# Substitutions in an antibody Fv modelled against endoribonuclease GhoS

Target, endoribonuclease GhoS: MSQSATTCFVVTFRYQEEGLADLAKLTGQLTLQGFVTSVADENGVPHELGSNSFALITPLDQEDVRQLAQKLGQVALGKAPEADIVTYEDYVKRLHTDT

Starting Fv, with heavy (HC) and light (LC) chains each numbered sequentially: VH: QVQLQESGPGLVKPSETLSLTCSISGVSISGSFGSWIRQSPGKGLEWIGYIFHKGFTNYNPSLKSRLTISVDTSKNQFSLKITSVTAADTAVYYCASDDEDDLSIFAYWGQGTPVTVSS VL: EIVLTQSPATLSVSPGGRASLSCRASQSVNNAFSWYQQKPGQAPRLVIYGASNLATDISPRFSGSRSGTDFNLTISRMQSGDFAVYFCQQSGSDSATFGQGTKLEIK

In silico complex, binder last:
Amino acid sequence: MSQSATTCFVVTFRYQEEGLADLAKLTGQLTLQGFVTSVADENGVPHELGSNSFALITPLDQEDVRQLAQKLGQVALGKAPEADIVTYEDYVKRLHTDT
Amino acid sequence: QVQLQESGPGLVKPSETLSLTCSISGVSISGSFGSWIRQSPGKGLEWIGYIFHKGFTNYNPSLKSRLTISVDTSKNQFSLKITSVTAADTAVYYCASDDEDDLSIFAYWGQGTPVTVSS
Amino acid sequence: EIVLTQSPATLSVSPGGRASLSCRASQSVNNAFSWYQQKPGQAPRLVIYGASNLATDISPRFSGSRSGTDFNLTISRMQSGDFAVYFCQQSGSDSATFGQGTKLEIK
């Protein structure tokens, strides 16, 4: 299989926060696996993602990324979060239409 | 029932490659974390690394330059290779997997396989 | 690296007694924390996950708790099968780490 095609996905977690360390541990686990908290646009300008949102550029399909993120979130939090995933393209579309 | 079993040579010469395989039954490796942990005499437990399906790996930084963890989904197995071994790599090697209900990455363990590095 | 420091190194308890084992994390690990039991010649066995949840098939005589970065495992009404080495473990950092172990032995 060629690995010439990648997609940037944005996963957003929702869970009952039990303290400030929840976000810190979630961030630590996700960034360890190459997820990032900001994404550069076509002009190289970085855009911070919202709280509990993380991006990954990967040749994996969307369901594989969702399963990875879900499992890492469960391990980091010690509880089962909801994990919603979209492409970065769709994420940006929502920002431009949700003013 | 999730079951794991380690296999591979129990004796490895210094400077050679340690190679182990973990066979899993009761769950597919493609939906699971496959981990390696070792325990040396007089030391505690040391995490080596894990693999998640499709080749997502995370390695202990102290071992990363010598490690490879691979998966063979058709055999429901994952493997460990450590190159350039020394006496410090003598240990009991465990494989482990996560559980969908017990939210721990090391919920199920194999029985362990001792590996000695000796000339 | 997050260092887990267990105390005491050895704890002697009479059968039927109560044991309390301590583990301190060098940084916050939130609830990404587990306890394992290991008997001689056996693999570790998960006892507690998520700081305070009993693993499958573990007696409710086992109880885990967290206060900040301090974690405790309590075993009430000690039975012969409870005398073992106990390890704490965290998974909330860039690498999983284990404590050095507490040997729980018969008094």

Every structure and binding effect described here was computed, not measured.

## LC A32V

LC A32V, in CDR-L1, ranked worse than the parent, the best design up to that point. The alanine had only grazed target V75 and A76, and with valine the complex could not be placed reliably. A branched side chain may have needed more room than this spot offered.

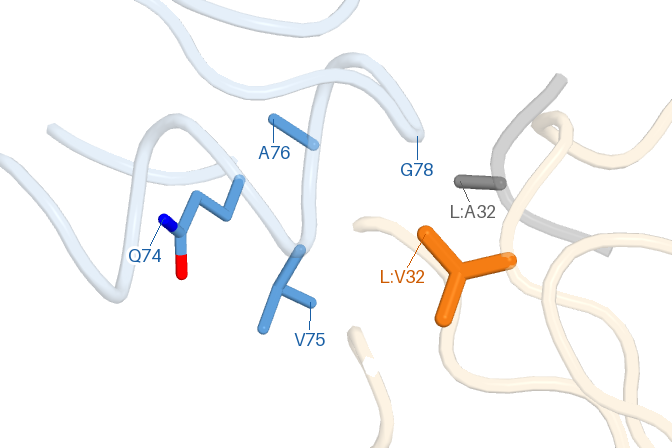
LC A32V beside target Q74, V75, A76 and G78, with the old side chain gray, the new one orange and the target blue. These views use one predicted model apiece and draw its polar contacts as dashes; a bond that most other predictions lack is treated as absent in the text.

## HC D98E

HC D98E, in CDR-H3, was predicted to be harmless but no improvement. Aspartate formed a salt bridge with target K71, and the longer glutamate kept it while also packing against that lysine. The charge probably mattered more than the reach. The parent retained aspartate.

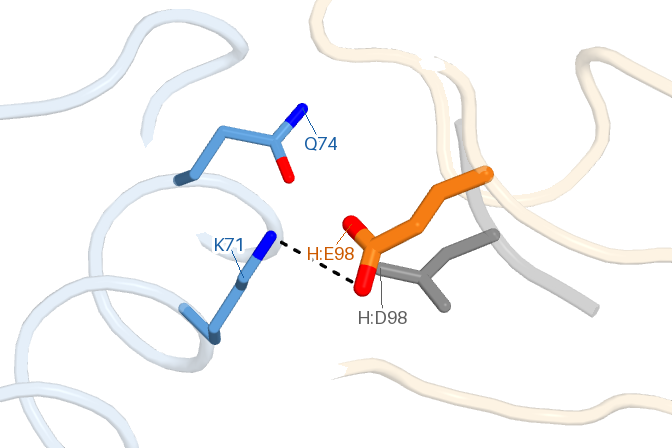
HC D98E with target K71 and Q74.

## HC Y50N and HC D98W

Combining HC Y50N in CDR-H2 with HC D98W was predicted to diminish binding sharply. The tyrosine had lain lightly against target Q33 and L72, and the aspartate had paired with K71. No dependable binding mode emerged. Tryptophan could not supply the charge for that salt bridge, although either substitution might have been responsible.

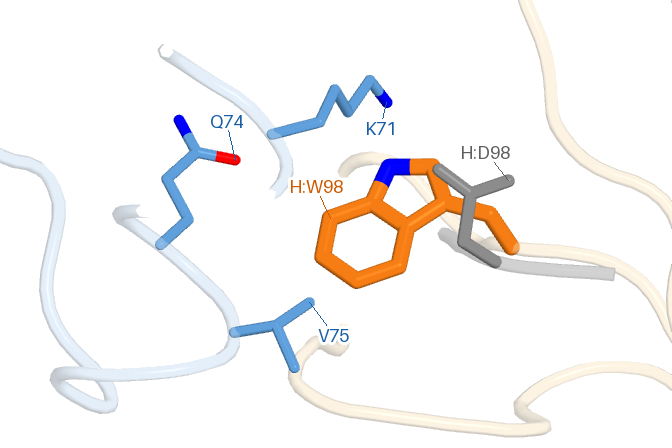
HC D98W laid onto the parent's pose, near target K71, Q74 and V75.

## LC N30S and LC S91M

The mutant carrying LC N30S in CDR-L1 and LC S91M in CDR-L3 ranked better and became the parent. The asparagine had packed against target A21 and D22 and hydrogen-bonded to D22, whereas serine bonded to the backbone of target A76. At LC 91, a backbone hydrogen bond to target Q29 gave way to methionine packing on V75, a plausible match of nonpolar side chains.

Target Q29 found new partners in HC Y50 and the LC G92 backbone, while the LC S28 backbone lost its bond to target K25. The benefit could not be assigned to either substitution alone.

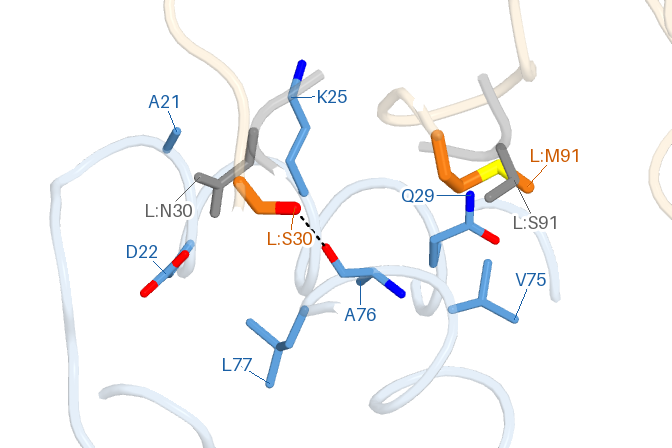
LC N30S and LC S91M among target A21, D22, K25, Q29, V75, A76 and L77.

## LC A32V

In this parent, LC A32V ranked far worse. The alanine now skirted target V75 through G78, where a helix runs into a loop, and the valine mutant had no trustworthy placement. Crowding against that turn was a likely cause.

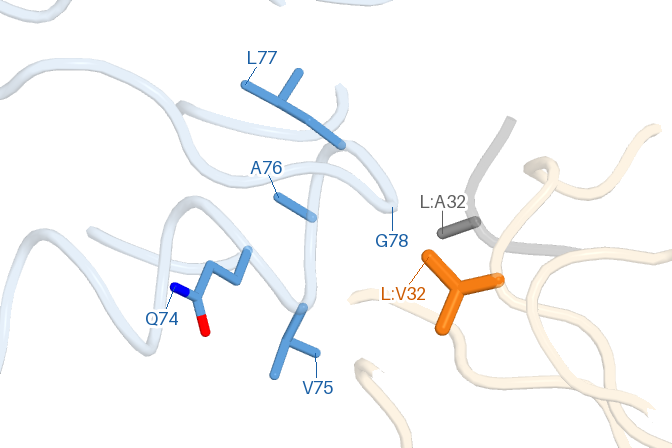
LC A32V against target Q74 through G78.

## HC Y50G

HC Y50G was predicted to be very harmful. The tyrosine had hydrogen-bonded to target Q29, and without it the model could not settle on a complex. Glycine removed both the hydroxyl and the ring, presumably leaving a gap and a looser CDR-H2.

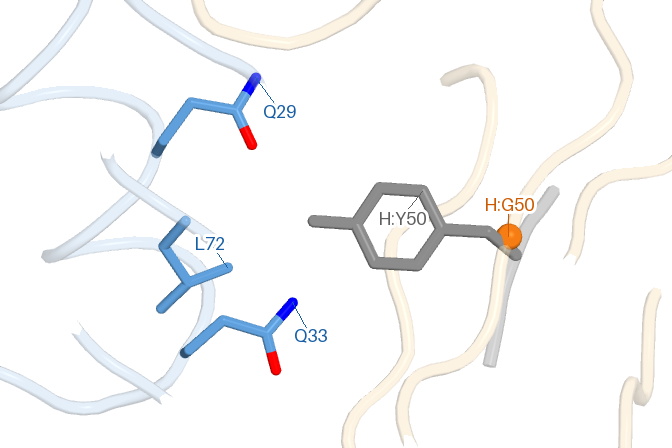
HC Y50G with target Q29, Q33 and L72.

## LC S28W

Predicted binding fell with LC S28W, in CDR-L1. Serine had made only glancing contact with target A21 and K25. Tryptophan packed on A21, and LC S93 gained packing on target G28. These added contacts did not explain the decline.

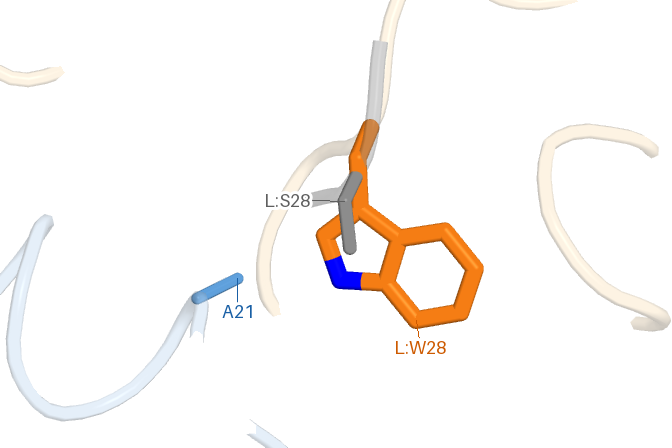
LC S28W beside target A21.

## HC I105G and LC A32V

HC I105G, in CDR-H3, together with LC A32V ranked far worse. The isoleucine had packed on target V75, and the alanine had brushed V75 through G78. The mutant's position on the target was uncertain. Glycine gave up a hydrophobic side chain, but LC A32V had been as damaging alone, so the cost of HC I105G remained unknown.

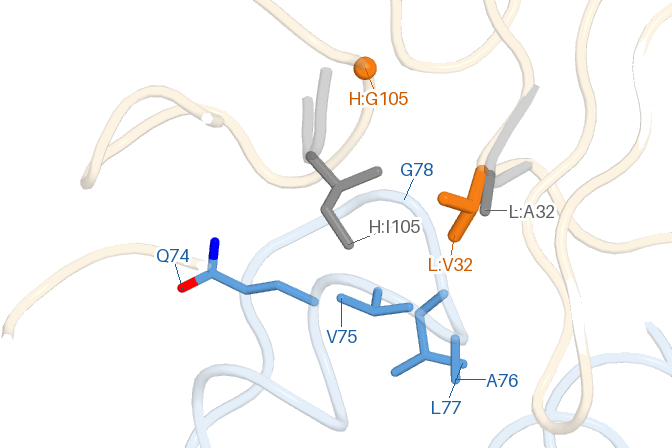
HC I105G and LC A32V laid onto the parent's pose, near target Q74 through G78.

## HC K54H and HC D98K

A large loss of binding was predicted for HC K54H, in CDR-H2, with HC D98K. The original residues formed salt bridges with target D64 and K71, respectively, and the mutant yielded no reliable complex. Histidine is mostly neutral, and lysine at HC 98 would face a like charge, so both pairings were probably compromised.

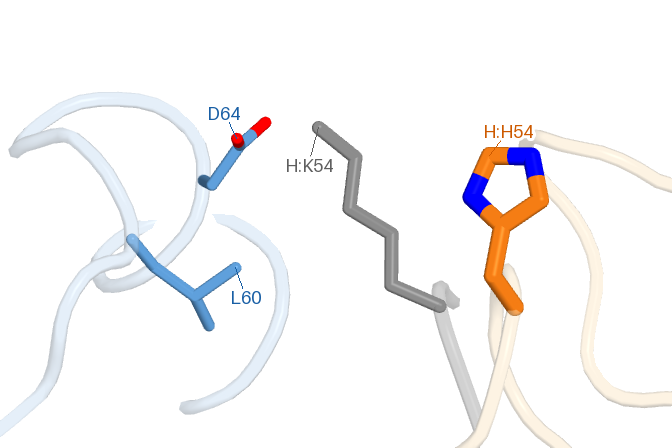
HC K54H laid onto the parent's pose, near target L60 and D64.

## HC N58D and LC S28D

HC N58D, in CDR-H2, paired with LC S28D ranked worse. HC 58 packed on target L32 before and after. LC 28 still grazed target A21 but no longer K25, and HC L103 gained packing on target Q74. Neither new carboxylate formed a salt bridge with the target, so placing charge near nonpolar residues may have carried a cost.

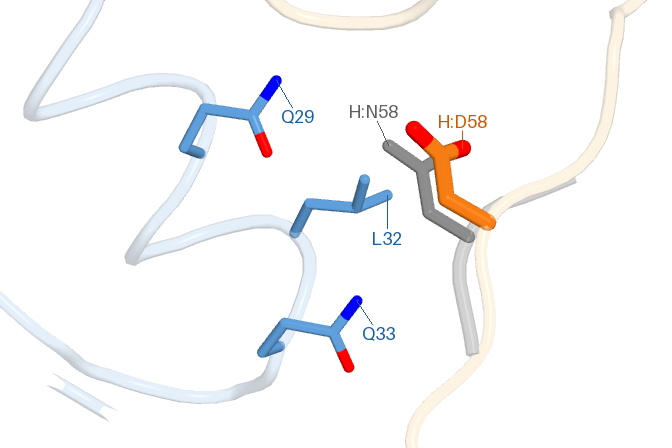
HC N58D with target Q29, L32 and Q33.

## LC A32W

LC A32W was predicted to diminish binding greatly. Alanine had fitted lightly against target V75 through G78, but tryptophan left the binding mode unresolved. Like the valine results, this suggested little room for a larger side chain.

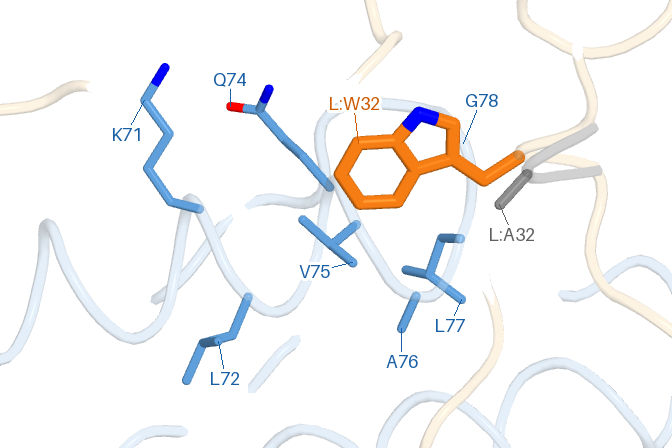
LC A32W laid onto the parent's pose, near target K71, L72 and Q74 through G78.

## LC S30N and LC G92S

Restoring asparagine through LC S30N, along with LC G92S in CDR-L3, ranked far worse. LC S30 had bonded to the target A76 backbone, and the LC G92 backbone to target Q29. No convincing pose remained. Asparagine had been accommodated in the starting design, so the trouble may have been its new surroundings or the loss of glycine's backbone freedom.

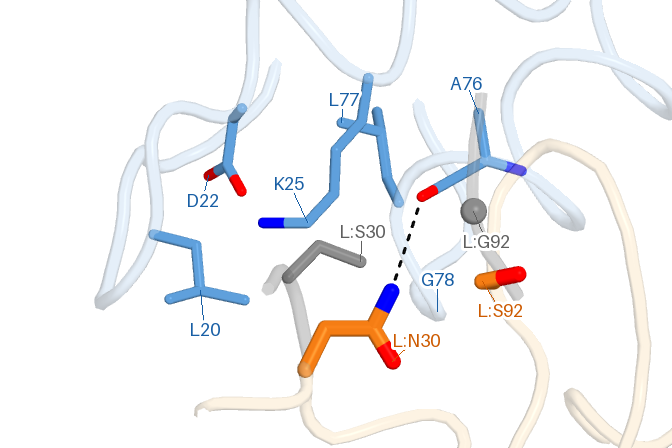
LC S30N and LC G92S near target L20, D22, K25, A76, L77 and G78.

## LC S28E and LC S30Y

LC S28E with LC S30Y was predicted to be strongly harmful. The first serine had skimmed target A21 and K25, and the second had bonded to the A76 backbone. The mutant could not be positioned with confidence. Tyrosine was perhaps too long to reproduce that close bond, though its effect was not separated from the glutamate's.

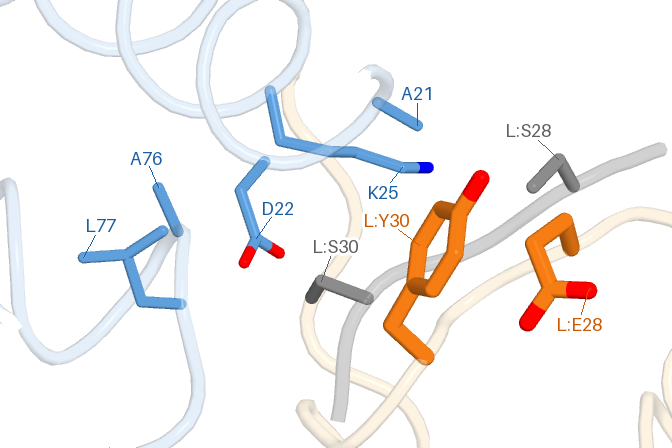
LC S28E and LC S30Y near target A21, D22, K25, A76 and L77.

## HC F52L and HC T57A

HC F52L and HC T57A, both in CDR-H2, were together predicted to boost binding, and both were carried forward. Phenylalanine had packed on target L68 and K71. Leucine also reached L72, perhaps fitting the helix surface more closely. HC 57 kept its hydrogen bond to target Q33, which used the backbone and needed no threonine hydroxyl.

The HC G31 backbone gained a bond to target K71 and LC S93 packed on target K25, while HC K54 lost its salt bridge with target D64. Neither substitution was tried alone.

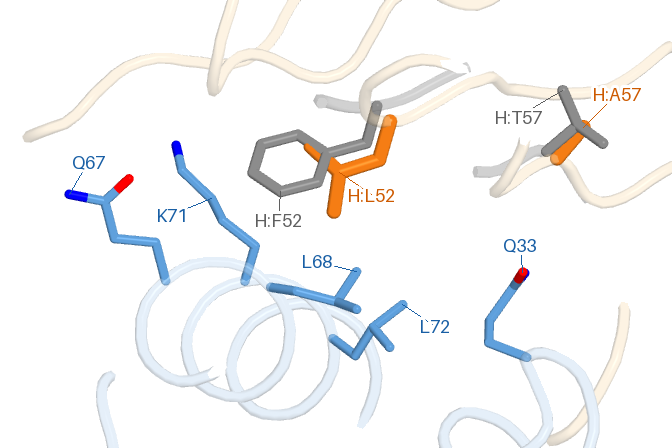
HC F52L and HC T57A with target Q33, Q67, L68, K71 and L72.

## HC Y50N and LC G50T

HC Y50N combined with LC G50T, in CDR-L2, ranked far worse. The tyrosine had bonded to target Q29 and the glycine had just reached target G78, but neither replacement held a lasting contact. Asparagine was probably too short to stand in for tyrosine, though threonine may have contributed.

The HC D98 salt bridge with target K71 and HC I105 packing on target V75 also disappeared. Backbone bonds to target K71 moved from HC G31 to HC S32 and HC L52, and the latter gained packing on target Q33.

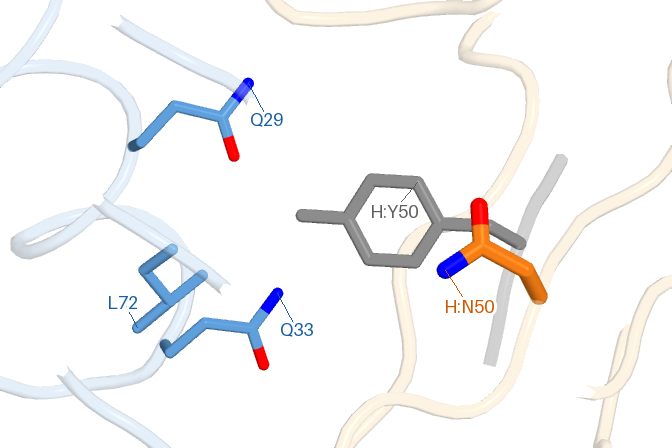
HC Y50N with target Q29, Q33 and L72.

## HC I105G and LC N31Y

Predicted binding dropped steeply with HC I105G and LC N31Y, in CDR-L1. The isoleucine had packed on target V75, and the asparagine had hydrogen-bonded to E18 in a target loop. The resulting complex was too uncertain to interpret. Either lost hydrophobic contact or a bulky ring replacing a compact amide could have been the cause.

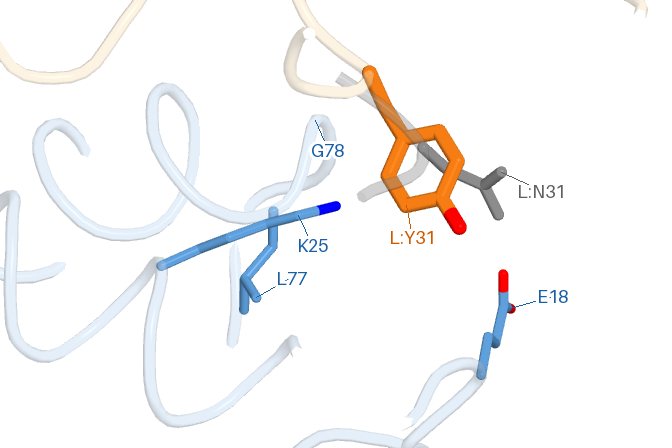
LC N31Y near target E18, K25, L77 and G78.

## LC A32V

LC A32V ranked far worse in this parent too. Where alanine had grazed target V75 through G78, valine packed on L77. However, LC S30 lost its bond to the target A76 backbone and packed on K25. LC S93 lost its K25 packing and its backbone-to-backbone bond with target Q29, and packed on G28. The extra bulk appeared to displace neighboring contacts.

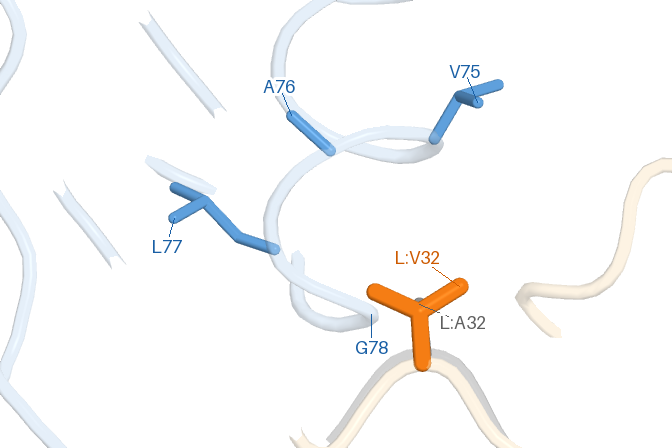
LC A32V against target V75 through G78.

## HC F33L

HC F33L, in CDR-H1, was predicted to be helpful and was kept. Phenylalanine had packed on target K71 and V75, whereas leucine only brushed V75. Elsewhere, HC K54 packed on target L60 and regained its D64 salt bridge, and LC A32 formed a backbone-to-backbone bond with target L77. HC L52 lost its packing on target L68. The smaller side chain may have let the Fv seat more favorably.

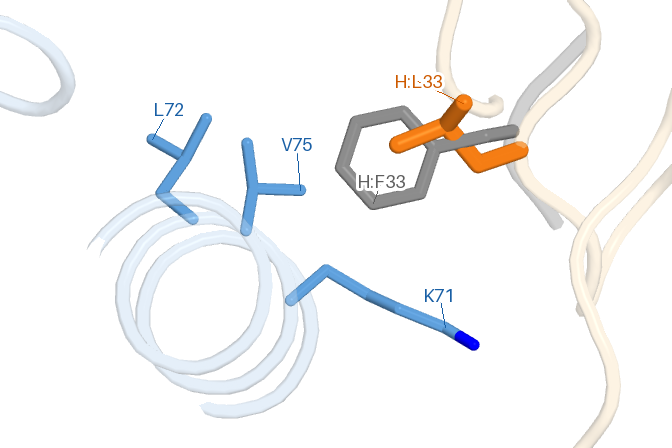
HC F33L with target K71, L72 and V75.

## The resulting design

The best design combined HC F33L, F52L and T57A with LC N30S and S91M. It ranked far better than the start, with a confidently modelled interface.

Final sequence: VH: QVQLQESGPGLVKPSETLSLTCSISGVSISGSLGSWIRQSPGKGLEWIGYILHKGFANYNPSLKSRLTISVDTSKNQFSLKITSVTAADTAVYYCASDDEDDLSIFAYWGQGTPVTVSS VL: EIVLTQSPATLSVSPGGRASLSCRASQSVSNAFSWYQQKPGQAPRLVIYGASNLATDISPRFSGSRSGTDFNLTISRMQSGDFAVYFCQQMGSDSATFGQGTKLEIK

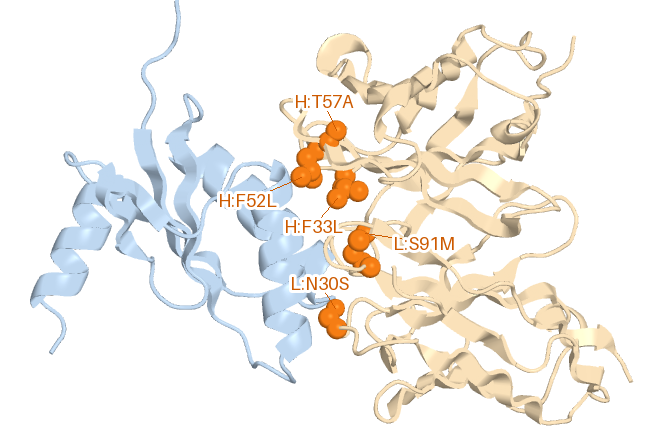
The final complex, with the target pale blue, the binder pale orange and the substituted side chains as orange spheres.

## What GhoS wants from a binder

The predictions favored nonpolar packing along the target's L68 to V75 helix: HC L52 on K71 and L72, and HC I105 and LC M91 on V75. HC F56 covered target Q33, L60 and L68, and HC L103 met target K79. The best design had leucine rather than phenylalanine at HC 33 and 52, though only HC F33L was tried alone.

Among polar contacts, they favored aspartate or glutamate at HC 98 opposite target K71, and tyrosine at HC 50 reaching target Q29. Lysine at HC 54 paired with target D64, although one improved mutant lacked that bridge. Compact residues suited CDR-L1, where LC S30, N31 and A32 bonded to target A76, E18 and L77, respectively. The backbones of LC G92 and S93 held target Q29, and that of HC A57 held target Q33.

The clearest things to avoid were enlarging LC A32, removing the HC Y50 side chain and placing tryptophan at LC 28. Losing the acid at HC 98, stripping HC I105 and adding bulk at LC 30, 31 or 92 were also disfavored, but only in paired substitutions. Extra contact at one position was no guarantee of better predicted binding.